Client: The target is the large ribosomal subunit protein bL21: MAYAIIETGGKQLRVEPGRFYDVERLPIEPEGTIDLEQVLLVQTDSQVHVGQPYVSGAVVSGTVMEHRRGPKVIVYKMRPKKKTRRKKGHRQELTRIMINEIRLNGESLGG

My starting minibinder is: SEQEMAMMRVALKILLGKAAKYGRMYRRGENPEEAYRMMRTYLRAFLILLDYYEEQKAEMAAQQ

Predicted structure:
Amino acid sequence: MAYAIIETGGKQLRVEPGRFYDVERLPIEPEGTIDLEQVLLVQTDSQVHVGQPYVSGAVVSGTVMEHRRGPKVIVYKMRPKKKTRRKKGHRQELTRIMINEIRLNGESLGG
Amino acid sequence: SEQEMAMMRVALKILLGKAAKYGRMYRRGENPEEAYRMMRTYLRAFLILLDYYEEQKAEMAAQQ
């Protein structure tokens, strides 16, 4: 079973075909497809490919499922006698994607 | 499987080695902004895979 480590939105995550993942908001409507080319690593049962920083010819394809917002960031709380500053509430904009397939040089490695 | 675990160990070694390479480049002032960015990229990937590896290793140990 193959997996990849990808980079999107300045963050890295490990992905497998057939699983959902929440990533930084993408400008793609639900049911739209995406090819993720910023692939840092692909591993199969017998081989590993590590990029420099990206594996040349590697593509992770996915389908946007929905856009959602993450949990509210915890407001900055101080001890009662030291209430000098408050961080605004913030909820991260996320996109849930289904990972369909991992390909290397056009060949499917899993999916 | 133990083969998958072995391949993860290979991947971890490679990722950490690349992070160390760019760390040395950074300290020597060789393209320092790019070297730092590359070091962070590989180190973050290393940590993600390490967490998964340790989780799998613990699951395998618990089956004994």

Where does it sit?

Consultant: Its two helices lie across target strands carrying Y3, Q12, R14, L40, L41, Q43, V48 and V50, and reach loops around D45 and P53. All structures and binding changes here are computational predictions, unconfirmed by measurement.

Client: Is it correct to say that E4H, in helix 1, is predicted to outperform the starting binder?

Consultant: Correct, by a wide margin. Binder E4 sits near target D45, acid against acid. H4 keeps the backbone hydrogen bond to target Q43, hydrogen-bonds to D45 and rests against Y3. Trading repulsion for a polar partnership probably explains the gain. This becomes the parent sequence, the best so far, on which further substitutions build.

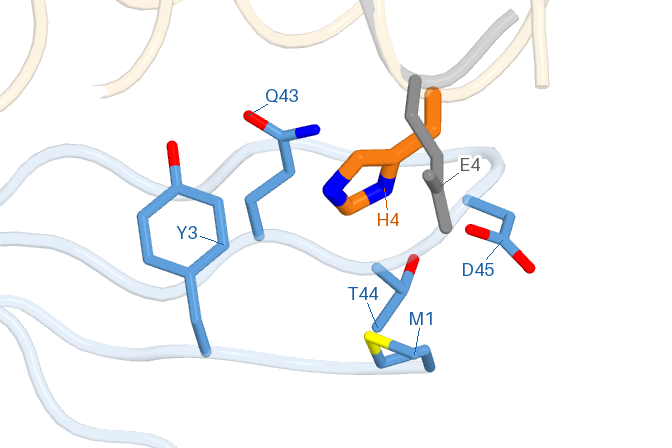
E4H near target Y3, Q43 and D45, with the old side chain gray, the new one orange and target residues blue. Each close-up shows one of several predicted models, with close polar atoms joined by dashes; a bond that most other predictions lack is treated as absent in the text.

Client: Would Q3E with I48Y make a stronger or a weaker candidate?

Consultant: Much weaker, the prediction suggests, with no reliable placement on the target. In the parent, binder Q3 hydrogen-bonds to target D45's backbone, and I48 in helix 2 touches target Q12. A new acid near D45 or a bulky ring near Q12 could be responsible.

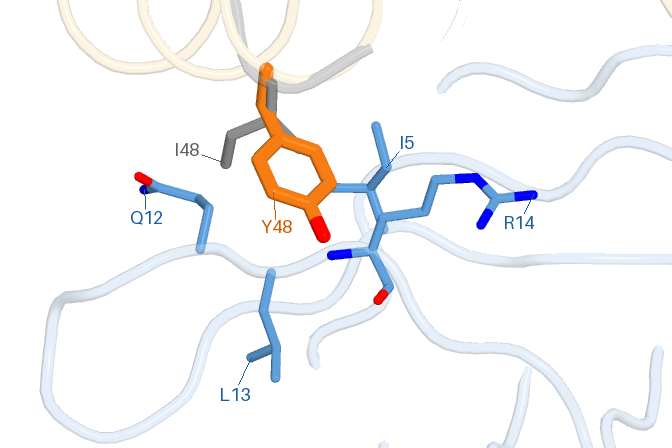
I48Y near target I5, Q12, L13 and R14, with the variant laid onto the earlier pose.

Client: What is your verdict on A11I with Y52F: help, hindrance or neither?

Consultant: A large predicted hindrance. Binder A11 touches only target V48, while isoleucine also reaches L41 and Q43. In helix 2, F52 still lies against target R14 but lacks tyrosine's hydrogen-bonding hydroxyl. Binder Q3, H4 and M8 lose contacts too, so the larger side chain may displace helix 1, though either substitution could be at fault.

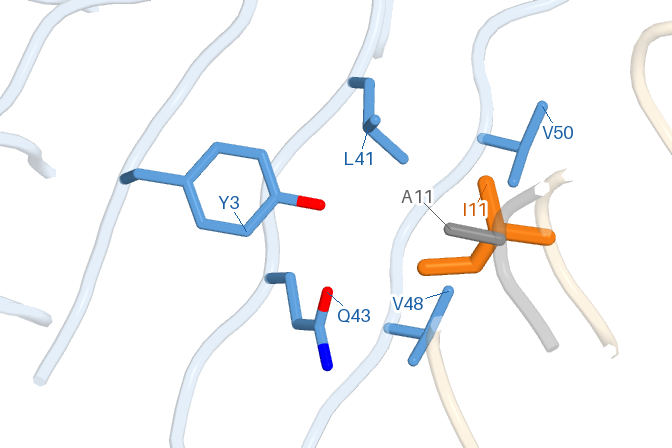
A11I among target L41, Q43 and V48.

Client: Do M7Q, I14V and L49F together reduce affinity?

Consultant: Yes, predicted affinity falls sharply. Binder M7 lies across target Q43, S46, Q47 and V48; glutamine offers only a hydrogen bond to S46's backbone. V14 still touches target V50, and F49 extends from target Y3 to I5, L41 and V48. Binder R37 gains a salt bridge to target E7, but Q3 and H4 lose contacts. Helix 1's weakened grip may outweigh the gains.

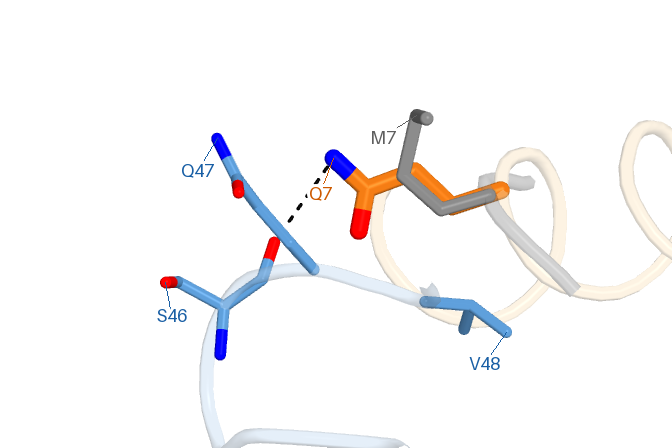
M7Q beside target S46, Q47 and V48, with the old binder laid onto the new pose.

Client: Is it correct to expect Y22W with I48Q to outperform the parent sequence?

Consultant: Incorrect; it is predicted to do far worse, and no dependable pose emerges. Binder Y22 has no consistent target contact in the parent, whereas I48 touches target Q12. Losing a hydrophobic side chain there is a plausible cause, but the tryptophan cannot be cleared.

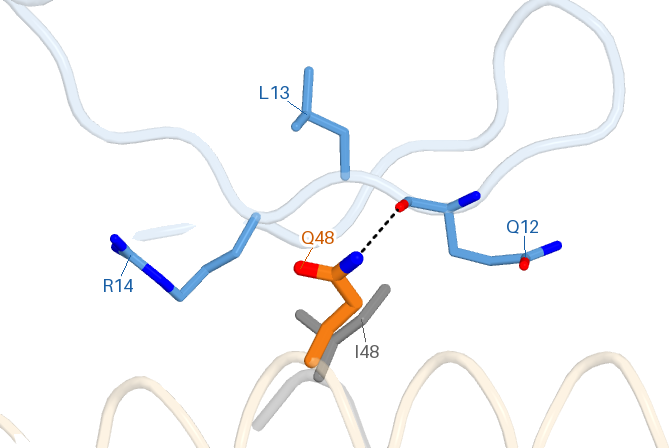
I48Q near target Q12, L13 and R14.

Client: Would I48L with Y52H be stronger or weaker?

Consultant: Stronger, according to the prediction. Binder L48 reaches target I5 and L13 as well as Q12, while H52 preserves tyrosine's packing and hydrogen bond with target R14. The backbones of binder T41 and A45 gain hydrogen bonds to target Q12, although R44 and A45 each lose a packing contact. Helix 2 may seat better, and the pair joins the parent sequence.

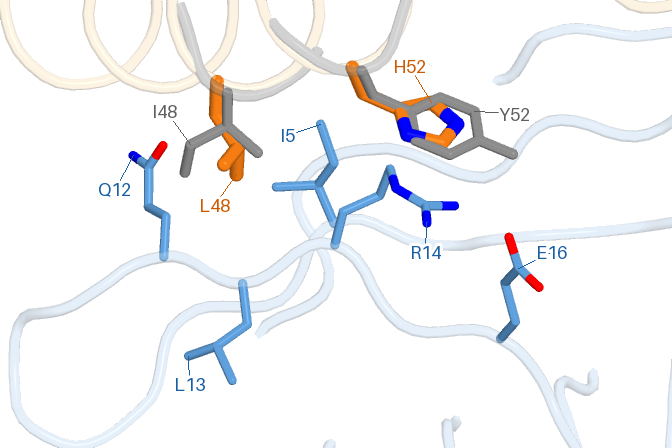
I48L and Y52H beside target I5, Q12, L13 and R14.

Client: And your verdict on L49A?

Consultant: Neither help nor hindrance, as modelled. Binder L49 leans on target Y3, while alanine only grazes Y3 and I5. Other contacts come and go along helix 1. Leucine's bulk seems dispensable here, but the parent sequence stays.

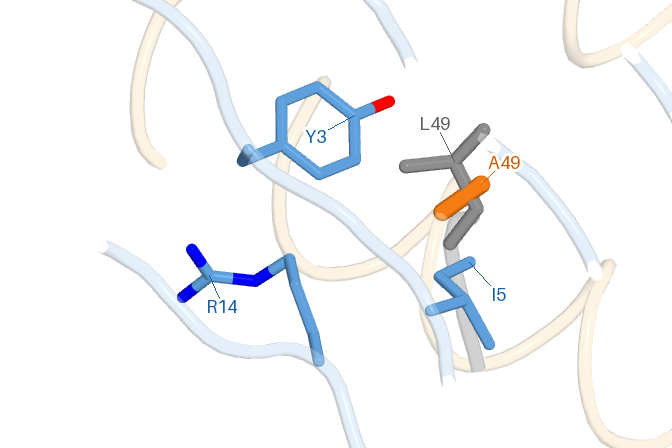
L49A near target Y3 and I5.

Client: Does H4E with H52F reduce affinity?

Consultant: Yes, predicted affinity drops. Binder E4 gives up histidine's contacts with target M1, Y3, Q43 and D45, and again puts like charges together. F52 touches target R14 without the hydrogen bond. Both losses may contribute.

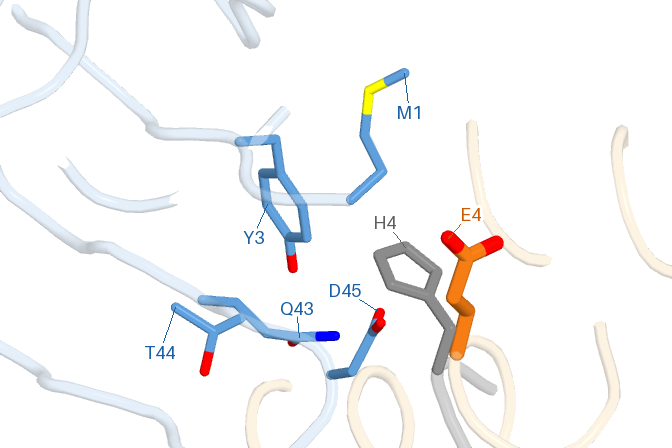
H4E near target M1, Y3, Q43 and D45.

Client: Is it correct to expect H4E, M39F and H52F together to outperform the parent sequence?

Consultant: Incorrect; this design is also predicted to underperform. Binder E4 again faces target D45, and F52 lacks the hydrogen bond to target R14. Neither methionine nor phenylalanine at binder position 39 holds a lasting target contact, and the addition brings no evident rescue.

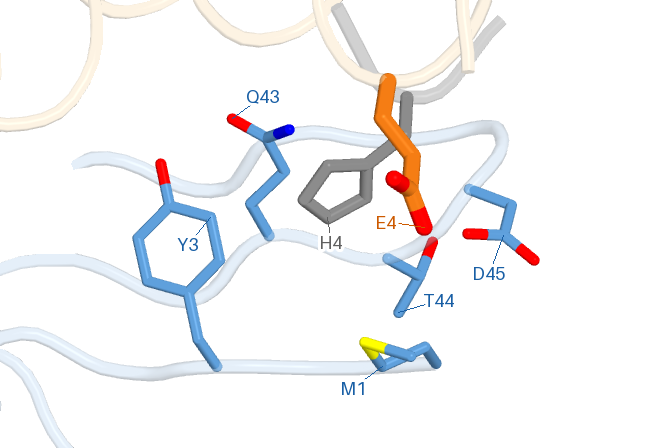
H4E in the triple variant, near target Y3, Q43 and D45.

Client: Would L49I be stronger or weaker?

Consultant: Neither; it seems equivalent in the prediction. Binder I49 touches target I5 and L41 besides Y3, but helix 2 loses hydrogen bonds to target G10 and Q12. As with alanine, a different contact pattern brings no advantage, so leucine stays.

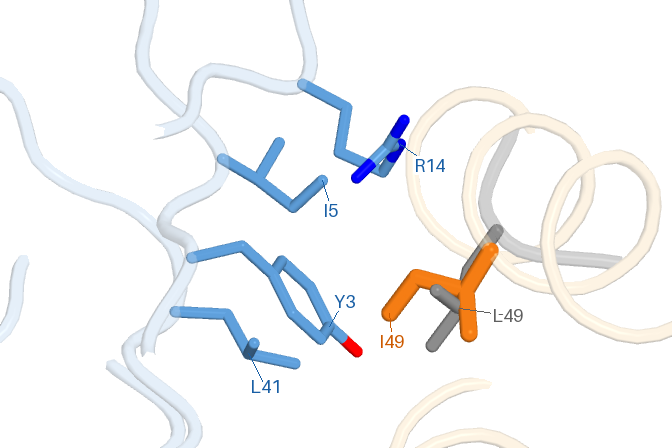
L49I beside target Y3, I5 and L41.

Client: How do you judge H52D: help, hindrance or neither?

Consultant: A major hindrance, as computed. Binder H52 packs against target R14 and hydrogen-bonds to it; aspartate stays in contact and forms a salt bridge. However, binder T41 and A45 lose their backbone hydrogen bonds to target Q12. L49I loses those too without penalty, so the contacts do not fully explain the drop. Perhaps a polar ring suits arginine's flat face better than a short acid does.

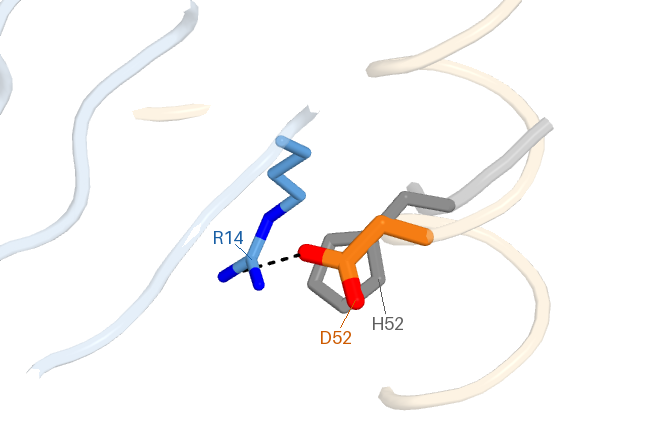
H52D beside target R14.

Client: Do M8L, K18Q and L48V together reduce affinity?

Consultant: No, they raise predicted affinity. Binder L8 keeps methionine's contact with target Y3 but loses the backbone hydrogen bond to Q43. Q18 still touches target V50, exchanging lysine's hydrogen bond with Q52 for one with G51's backbone. Binder V48 retains target Q12 and L13 but releases I5. Binder K21 now hydrogen-bonds to target Q52, and T41 to target E7, while H4 loses its hold on Y3, Q43 and D45. The new polar contacts may compensate, though no substitution can take sole credit. All three enter the parent sequence.

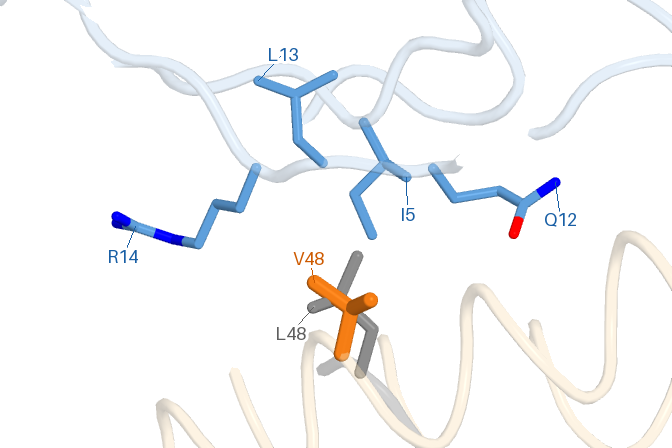
L48V near target I5, Q12 and L13.

Client: Is it correct to expect L8E with Y22V to outperform that parent?

Consultant: Incorrect; it is predicted to fall far short. Binder E8 keeps leucine's contact with target Y3 and adds a salt bridge to R14. But binder Y22 rests on target P53 in this parent, and valine loses that contact. Binder Q18 and K21 also lose their hydrogen bonds, suggesting that this end of helix 1 loosens.

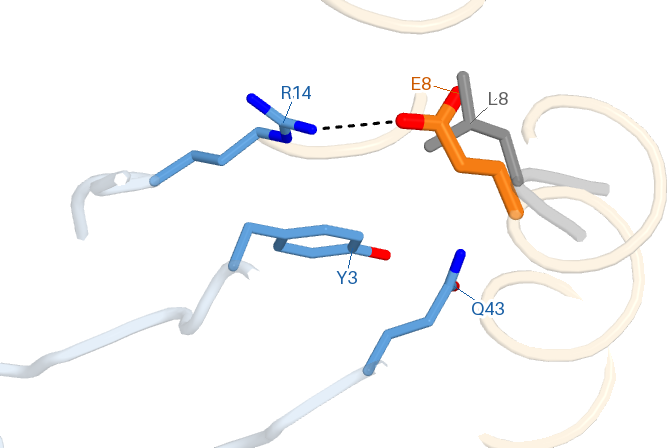
L8E beside target Y3 and R14.

Client: Would A11E, M38F and R44K together be stronger or weaker?

Consultant: Neither; the predictions are comparable. Binder E11 keeps alanine's contact with target V48, adding Q43 and a hydrogen bond to Y3. F38 extends methionine's contact with target P53 to Y54. K44 touches target Q12, as arginine does, and hydrogen-bonds to G10's backbone. Contacts lost by binder M7 and L8 may offset these gains. The parent sequence stands.

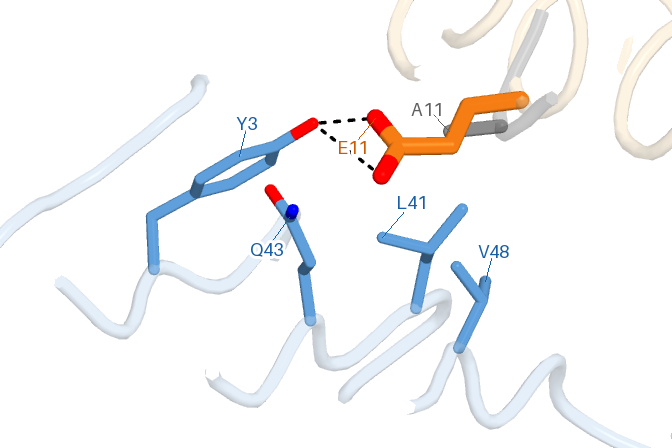
A11E among target Y3, Q43 and V48.

Client: What is your verdict on M7R with H52S?

Consultant: A severe predicted hindrance, leaving no trustworthy pose. In the parent, binder M7 covers target Q43, S46 and Q47, and H52 lies against target R14. Swapping a nonpolar chain for a charge and a ring for a small hydroxyl plausibly weakens both helices' contacts at once.

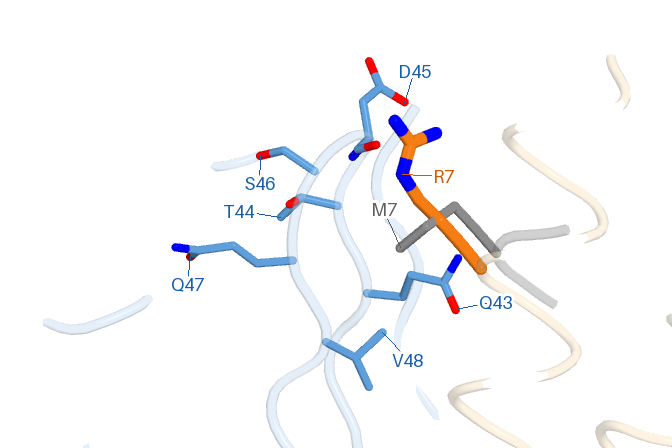
M7R near target Q43, S46 and Q47.

Client: Does L15P reduce affinity?

Consultant: Yes, predicted affinity drops steeply. Binder L15 packs against target L41, which proline hardly reaches. Proline also lacks the backbone hydrogen a helix needs, so it probably distorts helix 1, consistent with binder M7 and L8 losing contacts.

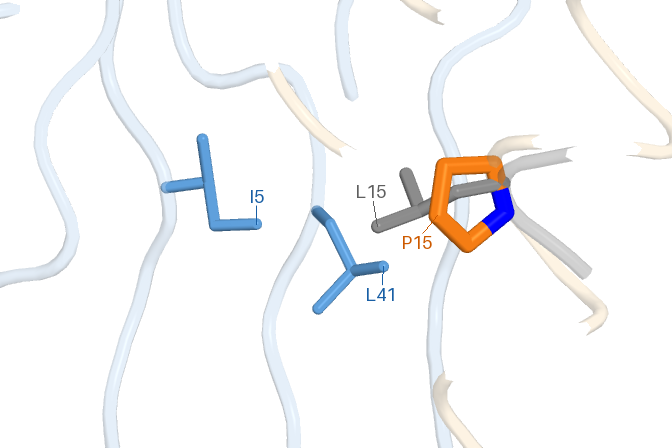
L15P near target I5 and L41.

Client: Which design is best overall?

Consultant: The one carrying E4H, M8L, K18Q, L48V and Y52H. It is predicted to bind far better than the start, with a confidently modelled interface.

Its sequence is: SEQHMAMLRVALKILLGQAAKYGRMYRRGENPEEAYRMMRTYLRAFLVLLDHYEEQKAEMAAQQ

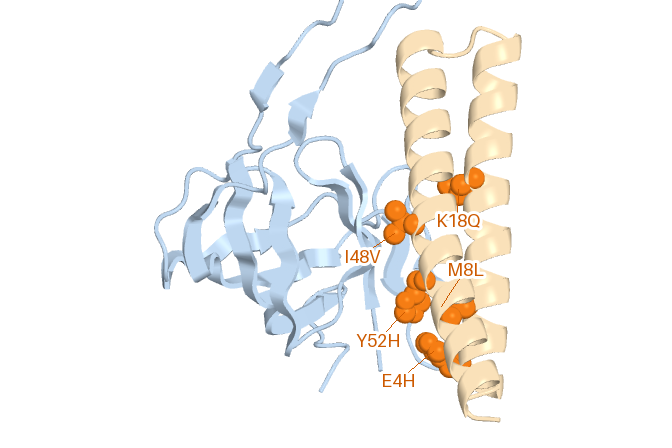
The final complex, with the target pale blue, the binder pale orange and side chains that differ from the start as orange spheres.

Client: What does this target want from a binder?

Consultant: The predictions favor an intact helix 1 with a nonpolar face: M7 against target Q43, S46 and Q47, L8 against Y3, A11 and I14 against V48 and V50, and L15 against L41. Further along, binder Q18 and K21 supply hydrogen bonds to target G51 and Q52, while binder Y22 and M38 cover target P53.

On helix 2, binder T41 hydrogen-bonds to target E7, and Y42 to the backbone of target L40, G51 and P53. The better designs have a medium aliphatic side chain at binder position 48, facing target Q12 and L13, and a polar ring at 52, facing target R14. Binder position 49 tolerates alanine, leucine or isoleucine.

The predictions favor histidine over glutamate at binder position 4, near target D45, even though histidine's contacts fade in the final design. They argue against proline at 15 and aspartate at 52. Polar replacements for M7, tyrosine or glutamine at 48, and phenylalanine at 52 also look unfavorable, though these appear only in combinations. Extra contacts, even salt bridges, do not by themselves improve predicted binding.